The surface this antibody Fv covered on its target, a bacterial ArsR family transcriptional regulator, consisted of two strands and the loop joining them, a neighbouring helical patch, and a short stretch near the N terminus. Every structure and binding effect described here was predicted by computation, not measured.

Target sequence: MSPRKFFHPDVSELTLHRILFALSDPTRLAVVLDLLKDGERASGDLLAESVPRSTMTHHLKILREAGVTRTRPEGMRCLISLRREDVDARFPGLLDAIMAHGGAEASAP

Starting Fv: VH: EVQLVQSGAEVKKPGESLKISCKGSGYSFDESFMGWVRQMPGKGLEWMGLIYPGESIIEYSPSFQGQVTISADKSITTAYLQWSSLKASDTAMYYCARGDNSSKDFKLSWGQGTLVTVSS VL: DIVMTQTPLSSPVTLGQPASISCRSSQSPLSSDGSRPPSWLQQRPGQPPRLLIYERSKRASGVPDRFSGSGAGTDFTLKISRVEAEDVGVYYCMQSGGFHYTFGGGTKVEIK

Computed backbone of the complex, before any changes:
Amino acid sequence: MSPRKFFHPDVSELTLHRILFALSDPTRLAVVLDLLKDGERASGDLLAESVPRSTMTHHLKILREAGVTRTRPEGMRCLISLRREDVDARFPGLLDAIMAHGGAEASAP
Amino acid sequence: EVQLVQSGAEVKKPGESLKISCKGSGYSFDESFMGWVRQMPGKGLEWMGLIYPGESIIEYSPSFQGQVTISADKSITTAYLQWSSLKASDTAMYYCARGDNSSKDFKLSWGQGTLVTVSS
Amino acid sequence: DIVMTQTPLSSPVTLGQPASISCRSSQSPLSSDGSRPPSWLQQRPGQPPRLLIYERSKRASGVPDRFSGSGAGTDFTLKISRVEAEDVGVYYCMQSGGFHYTFGGGTKVEIK
């Protein structure tokens, strides 16, 4: 039985509507803005005290399966980063616009 | 509190199949990694591999790739280690170990061990 | 894989005297972000391993202060300031920063 890996769609499979759906939640938007600023983060470091761990795990899965983020296992933890190069290649300017306009909405507790 | 309870000792013959279990409680099973460790008689500890049950992510150490199967059943919070055809060299104590994937504390909890004896 | 080389293999110690165990890694044992320095495990006779020291020097819950860990780079040390009868067992260093975990070969501590 082959080992399973985290699912990440190929660059050619990225679609705008799936990415926009993934970003349509305040928590997922906040995660993306965090990753735009700070690069790769352990999944435990992305946990907000106001968001249950199971809810955050679900949000991270949505971002990953839409192709917005990449999950890299390292020992017994997961490191999360943006697939910036891939999203920029498919949708130039999208992440820049999110960085420029998303901060006020995502920064609320 | 985190508890890992393993299935009982096994006495088997070469060529037989075996599936041993590790039931976790006191934590979110889906959001923690579960690893397996072998200790052959009189020897040290060997990391075999791990599973992240929430995503069914399984990784094996190179020397165990293709030698065992790691799996889990989330509905009963149980991880498994399985052989399709046991060898005498599989005689060992097998431990499960759980790590919290939080970056704040690395806490490794251990099961009590399952002794597997394979002899003709 | 990161190789953890542990010395001595056996450490017979007079009751009440100190013991020191060394562990050397073949390369930096840290995770990519510089976190997760090596741990030390204790395995008493007939028991599963238990966490003794994590993150180089932090004692796990319930571990007496006679146990201390230290180190830098690739060299790490576990010290027991005054060995007691309950400290008999095998001690392992463990790296948890790489792709998968690896253990030192173990050091048997015993009362002579």

Binder residues carry HC or LC for the heavy or light chain, and residues without a prefix belong to the target. Numbering runs sequentially along each chain and follows no antibody scheme. Each variant was made from the best design so far, which I call the template.

The first change, HC p.Asp100Asn in CDR-H3, was predicted to render the binder more potent at binding the target. The aspartate had formed a salt bridge with Arg53, whereas the asparagine made no steady contact. Further along the loop, HC Ser102 and the backbone of HC Lys104 took over hydrogen bonding to Asp45 from HC Ser103, while the light chain lost a hydrogen bond to Arg72 and a salt bridge with Arg77. Asparagine is nearly the same shape as aspartate but neutral, so removing the charge may have lowered the cost of shedding water or let the loop settle differently. This variant became the template.

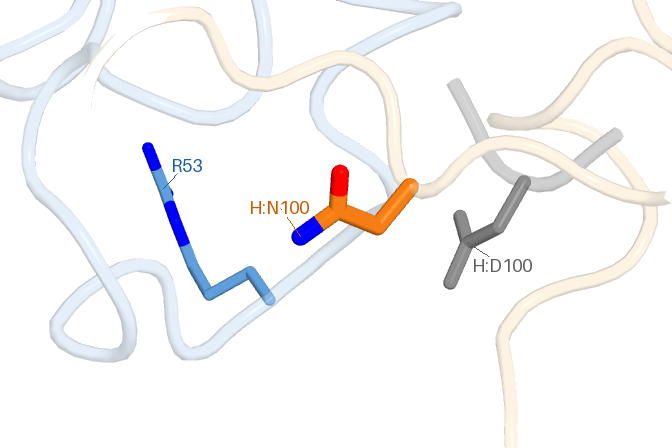
HC p.Asp100Asn beside Arg53, with the old side chain in gray, the new one in orange and the target in blue. Dashes in these pictures mark polar contacts in a single prediction; the text goes by what most predictions agree on, which may be fewer bonds.

After HC p.Glu55Trp in CDR-H2 and HC p.Lys104His in CDR-H3, the binder showed a large predicted loss in affinity relative to the template. HC Glu55 had rested against Phe6 and formed a salt bridge with Arg64, and HC Lys104 had lain against Asp45 and bonded to it through the backbone. The variant could not be placed reliably on the target, so its contacts are unknown. Trading a charge pair for a bulky indole is a plausible cause, but the pairing did not separate the two changes. Both were dropped.

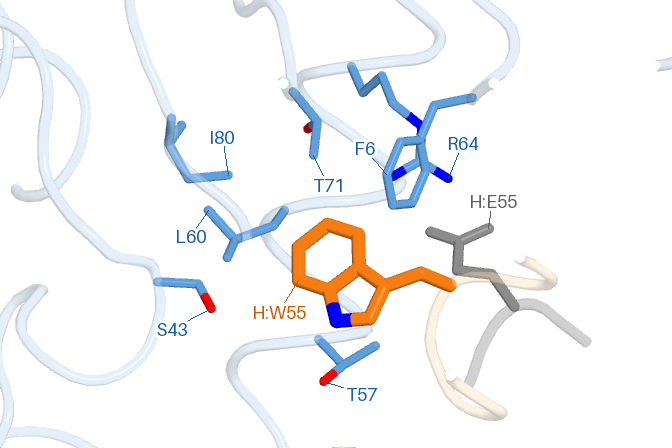
HC p.Glu55Trp, with target residues including Phe6, Thr57, Leu60 and Arg64.

Predicted binding after HC p.Ser28Asp in CDR-H1 was about the same. The serine had no steady partner, and the aspartate only grazed Arg53 and Ser54. Elsewhere, the backbone of LC Gly34 gained a hydrogen bond to Arg72. Placing an acid near an arginine did not produce a salt bridge here, and the template stayed as it was.

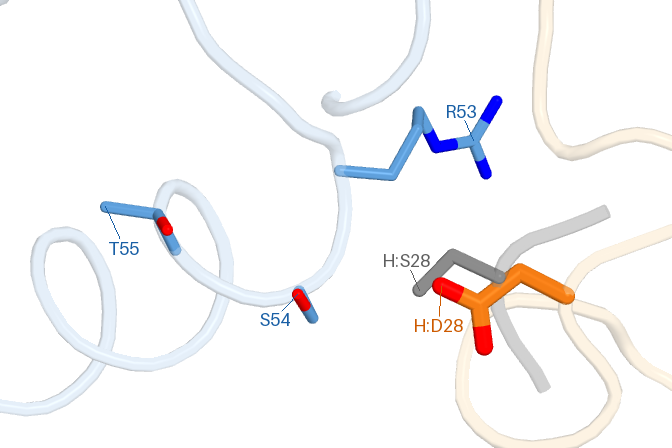
HC p.Ser28Asp with the target's Arg53, Ser54 and Thr55.

LC p.Phe99Val in CDR-L3 left the binder, as modelled, neither more nor less potent. The phenyl ring had lain against Lys5, Phe6 and Pro73, while the shorter valine just reached Pro73. Hydrogen bonds to Asp45 and Met76 also disappeared, but HC Ile57 gained packing against Arg4 and HC Ile58 a backbone bond with it. Those gains may have offset the losses. The phenylalanine was retained.

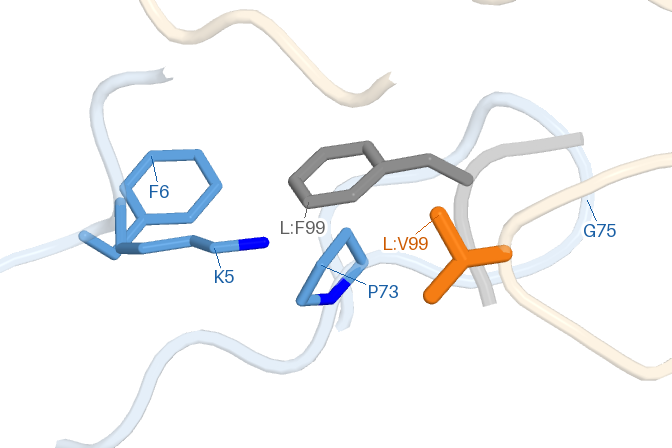
LC p.Phe99Val with the target's Lys5, Phe6, Pro73 and Gly75.

After HC p.Gly35Met in CDR-H1, computed affinity was on a par with the template. The glycine had scarcely reached Met76, and the methionine packed against it, as did HC Phe106. However, HC Trp47 lost its own contact with Met76, and HC Tyr52 came away from Phe6. The added bulk seems to have exchanged one set of hydrophobic contacts for another, and it was not kept.

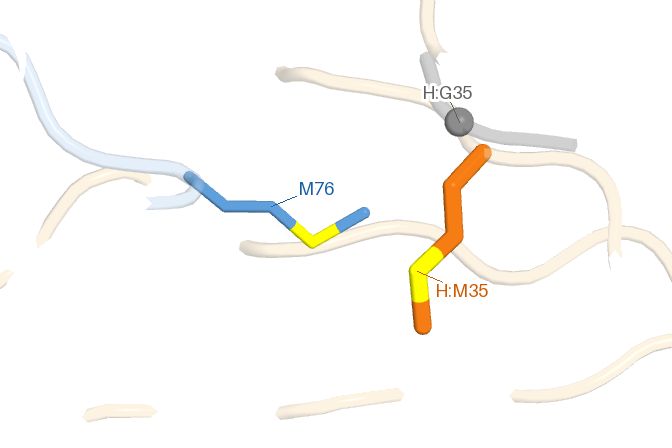
HC p.Gly35Met next to the target's Met76.

Binding after HC p.Glu31Ser, also in CDR-H1, was predicted to be stronger. In the template, the glutamate only brushed Met56 and Thr57. The serine sat against Arg53 and hydrogen bonded both to that residue's backbone and to Thr57, while HC Ile57 gained contact with Arg4. A short hydroxyl side chain probably fitted this helical surface better than a long, flexible acid that is costly to desolvate. The change joined HC Asn100 in the template.

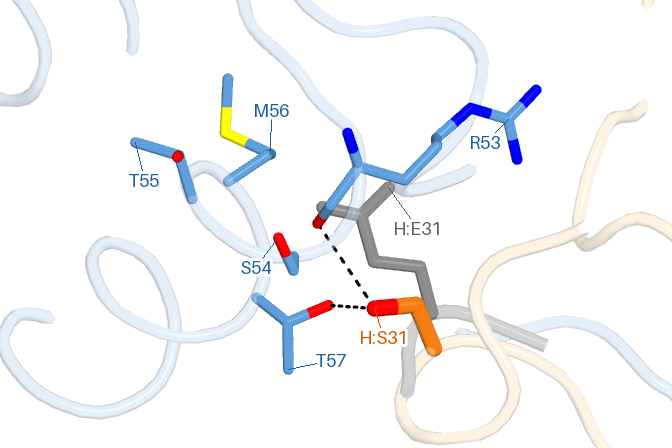
HC p.Glu31Ser alongside the target stretch from Arg53 to Thr57.

Together, HC p.Asn101Leu in CDR-H3 and LC p.Arg36Tyr in CDR-L1 made no clear difference to predicted potency. The leucine kept the backbone bond with Gly44 and the packing against Arg77, but lost the asparagine's hydrogen bonds to Ser43 and the Cys78 backbone. The tyrosine removed a positive charge from beside Arg72, stayed against Glu74 and also reached Leu79. A loss on one chain may have cancelled a gain on the other, or both may have mattered little. Neither was carried forward.

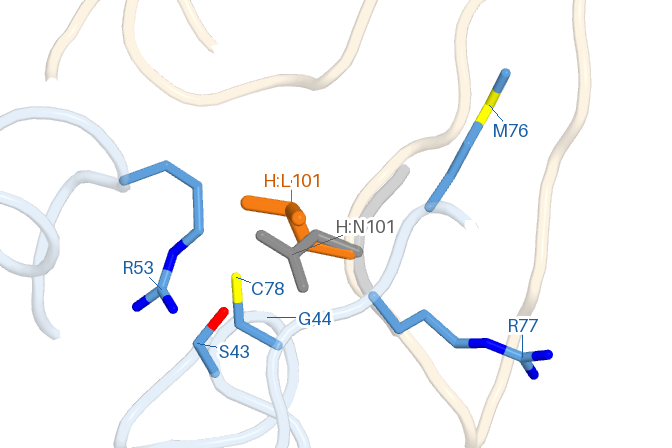
HC p.Asn101Leu among target residues including Ser43, Gly44, Arg77 and Cys78.

After LC p.Tyr101Arg in CDR-L3, modelled affinity fell far below that of the template. The tyrosine had packed against Gly75 and Met76, in the loop between the target's strands, and the arginine made only glancing contact with them. The hydrogen bonds from LC Ser96 to Glu74 and from the HC Asn100 backbone to Arg53 went too. A flat ring can cover an exposed glycine and a methionine well, which a flexible, strongly hydrated cation presumably could not. The tyrosine stayed.

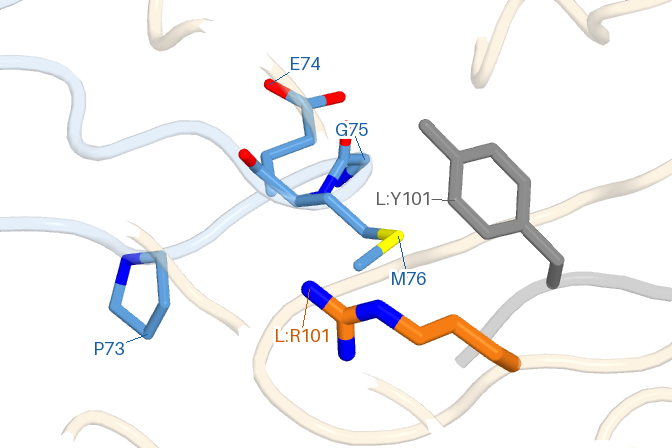
LC p.Tyr101Arg with the target's Pro73, Glu74, Gly75 and Met76.

Computed binding after HC p.Asn100Glu in CDR-H3 was weaker. In this template the asparagine's backbone bonded to Arg53, and the glutamate replaced that with a salt bridge. Nearby, HC Ser103 gained a hydrogen bond to Asp45 and lost one to Arg77, and HC Tyr52 left Cys78. Both acids tried at this position had now paired with Arg53, and both had fared worse than asparagine, suggesting that a negative charge here cost more than the bridge returned. The asparagine was kept.

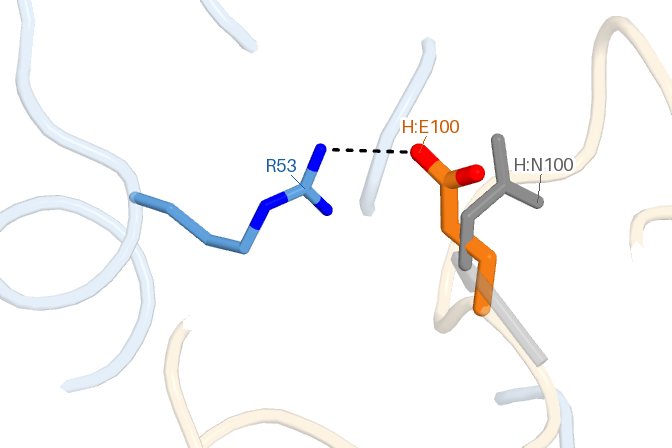
HC p.Asn100Glu beside the target's Arg53.

HC p.Glu55Phe in CDR-H2 rendered the binder far less potent in the prediction. The ring kept contact with Phe6, added Thr57 and Lys61, and removed a negative charge from near Glu65. It also gave up the salt bridge with Arg64, and HC Tyr52 lost contact with Cys78. The extra packing apparently could not replace the charge pair. That reading also fits the earlier tryptophan variant, although only this one isolated the position. The template kept its glutamate.

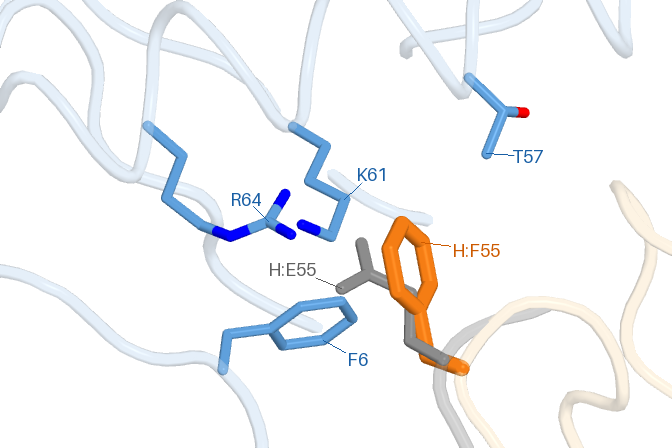
HC p.Glu55Phe with the target's Phe6, Thr57, Lys61 and Arg64.

After LC p.Ser35Tyr in CDR-L1, the binder's expected affinity roughly matched the template's. The serine's backbone had bonded to Arg77, whereas the tyrosine merely skimmed Arg72 and Glu74. LC Ser96 gained packing against Glu74 and LC Phe99 against Phe6, while HC Ile57 lost Lys5. The large ring seemed to find no surface to settle on, and it was not adopted.

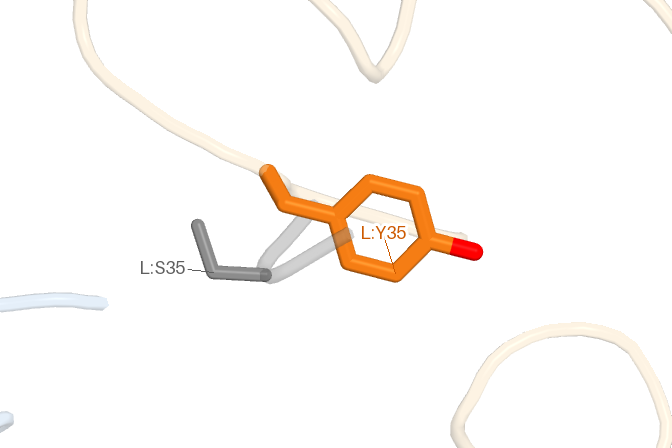
LC p.Ser35Tyr, with the old binder laid onto the new pose and no target residue near enough to draw.

Binding after LC p.Glu55Tyr in CDR-L2 was predicted to be essentially unchanged. A salt bridge with Arg77 gave way to a marginal contact with the same residue, and LC Phe99 again picked up Phe6. The contacts do not explain why this bridge was so much easier to spare than the one to Arg64. The change was set aside.

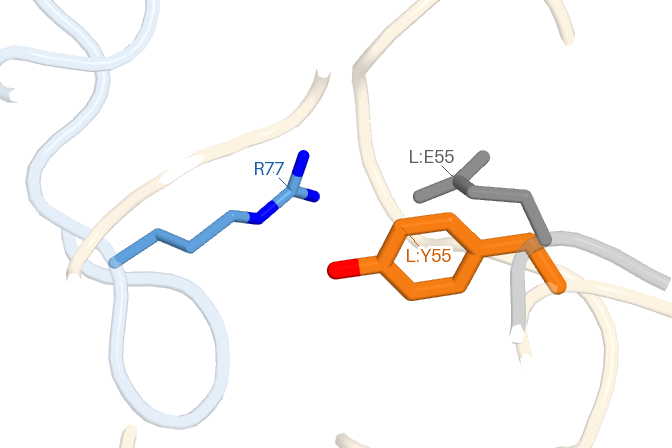
LC p.Glu55Tyr beside the target's Arg77.

HC p.Gly54Leu in CDR-H2 with HC p.Ser103Leu in CDR-H3 raised the binder's predicted potency. The glycine had made no steady contact, and its replacement packed against Leu47. HC Leu103 kept the backbone bond to Asp45 and traded the serine's hydrogen bond to Arg77 for packing against Leu79. HC Asn101 gained a backbone bond with Met76, although HC Ser31 lost its bond to Thr57, and Phe6 exchanged HC Tyr52 and HC Glu55 for LC Phe99. Each new leucine met a target leucine, so burial of nonpolar surface is a likely explanation, but neither can be credited alone. Both entered the template.

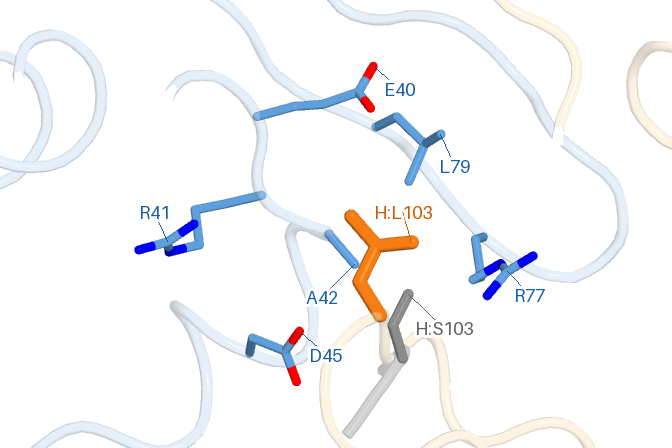
HC p.Ser103Leu with target residues including Ala42, Asp45, Arg77 and Leu79.

After HC p.Ser102Tyr in CDR-H3 and LC p.Gly34Ile in CDR-L1, computed affinity was level with the template. The tyrosine replaced a hydrogen bond to Asp45 with packing against Gly44 and Asp45. The isoleucine lost the glycine's backbone bond to Arg72 and made only faint contact with Arg72 and Glu74. HC Asn101 also lost its backbone bond with Met76. New packing may have roughly balanced the lost bonds, and neither change was kept.

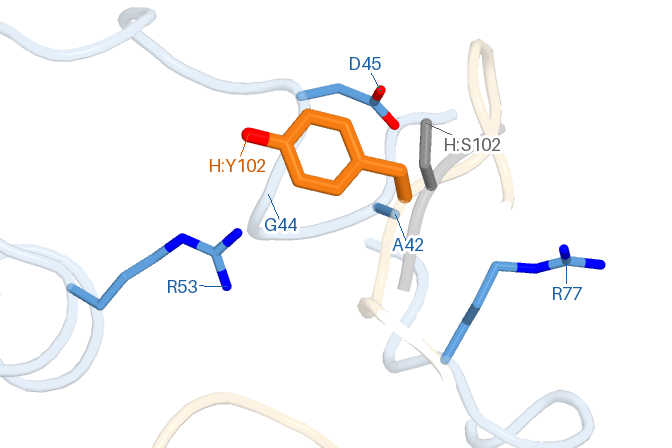
HC p.Ser102Tyr with the target's Ala42, Gly44, Asp45, Arg53 and Arg77.

The best design overall therefore carried HC p.Glu31Ser, HC p.Gly54Leu, HC p.Asp100Asn and HC p.Ser103Leu, with the light chain unchanged. It was predicted to bind far better than the starting Fv, and its interface was modelled with confidence.

Final Fv: VH: EVQLVQSGAEVKKPGESLKISCKGSGYSFDSSFMGWVRQMPGKGLEWMGLIYPLESIIEYSPSFQGQVTISADKSITTAYLQWSSLKASDTAMYYCARGNNSLKDFKLSWGQGTLVTVSS VL: DIVMTQTPLSSPVTLGQPASISCRSSQSPLSSDGSRPPSWLQQRPGQPPRLLIYERSKRASGVPDRFSGSGAGTDFTLKISRVEAEDVGVYYCMQSGGFHYTFGGGTKVEIK

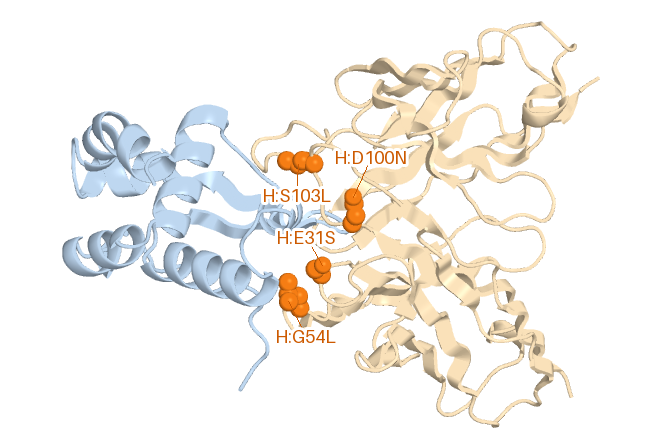
The whole final complex, with the target in pale blue, the binder in pale orange and the side chains that differ from the start as orange spheres.

For this target, the predictions favored a binder that wrapped Gly75 to Cys78 in aromatic side chains: LC Tyr101, HC Phe33, HC Trp47 and HC Tyr52. Of these, only LC Tyr101 was tested directly, and arginine was a very poor substitute. Beside that core, HC residues 101 to 104 held Ser43, Gly44 and Asp45 through hydrogen bonds, many from the backbone, which may explain their tolerance of several side chain changes. The predictions also favored leucines at HC 54 and HC 103, taken as a pair, facing Leu47 and Leu79, a small polar residue at HC 31, and a neutral amide at HC 100.

They disfavored acids at HC 100, even with Arg53 in reach, and an aromatic ring in place of HC Glu55, although that residue's bridge to Arg64 was no longer among the final model's steady contacts. Extra bulk at HC 35 or in CDR-L1 brought no predicted benefit in the variants tried.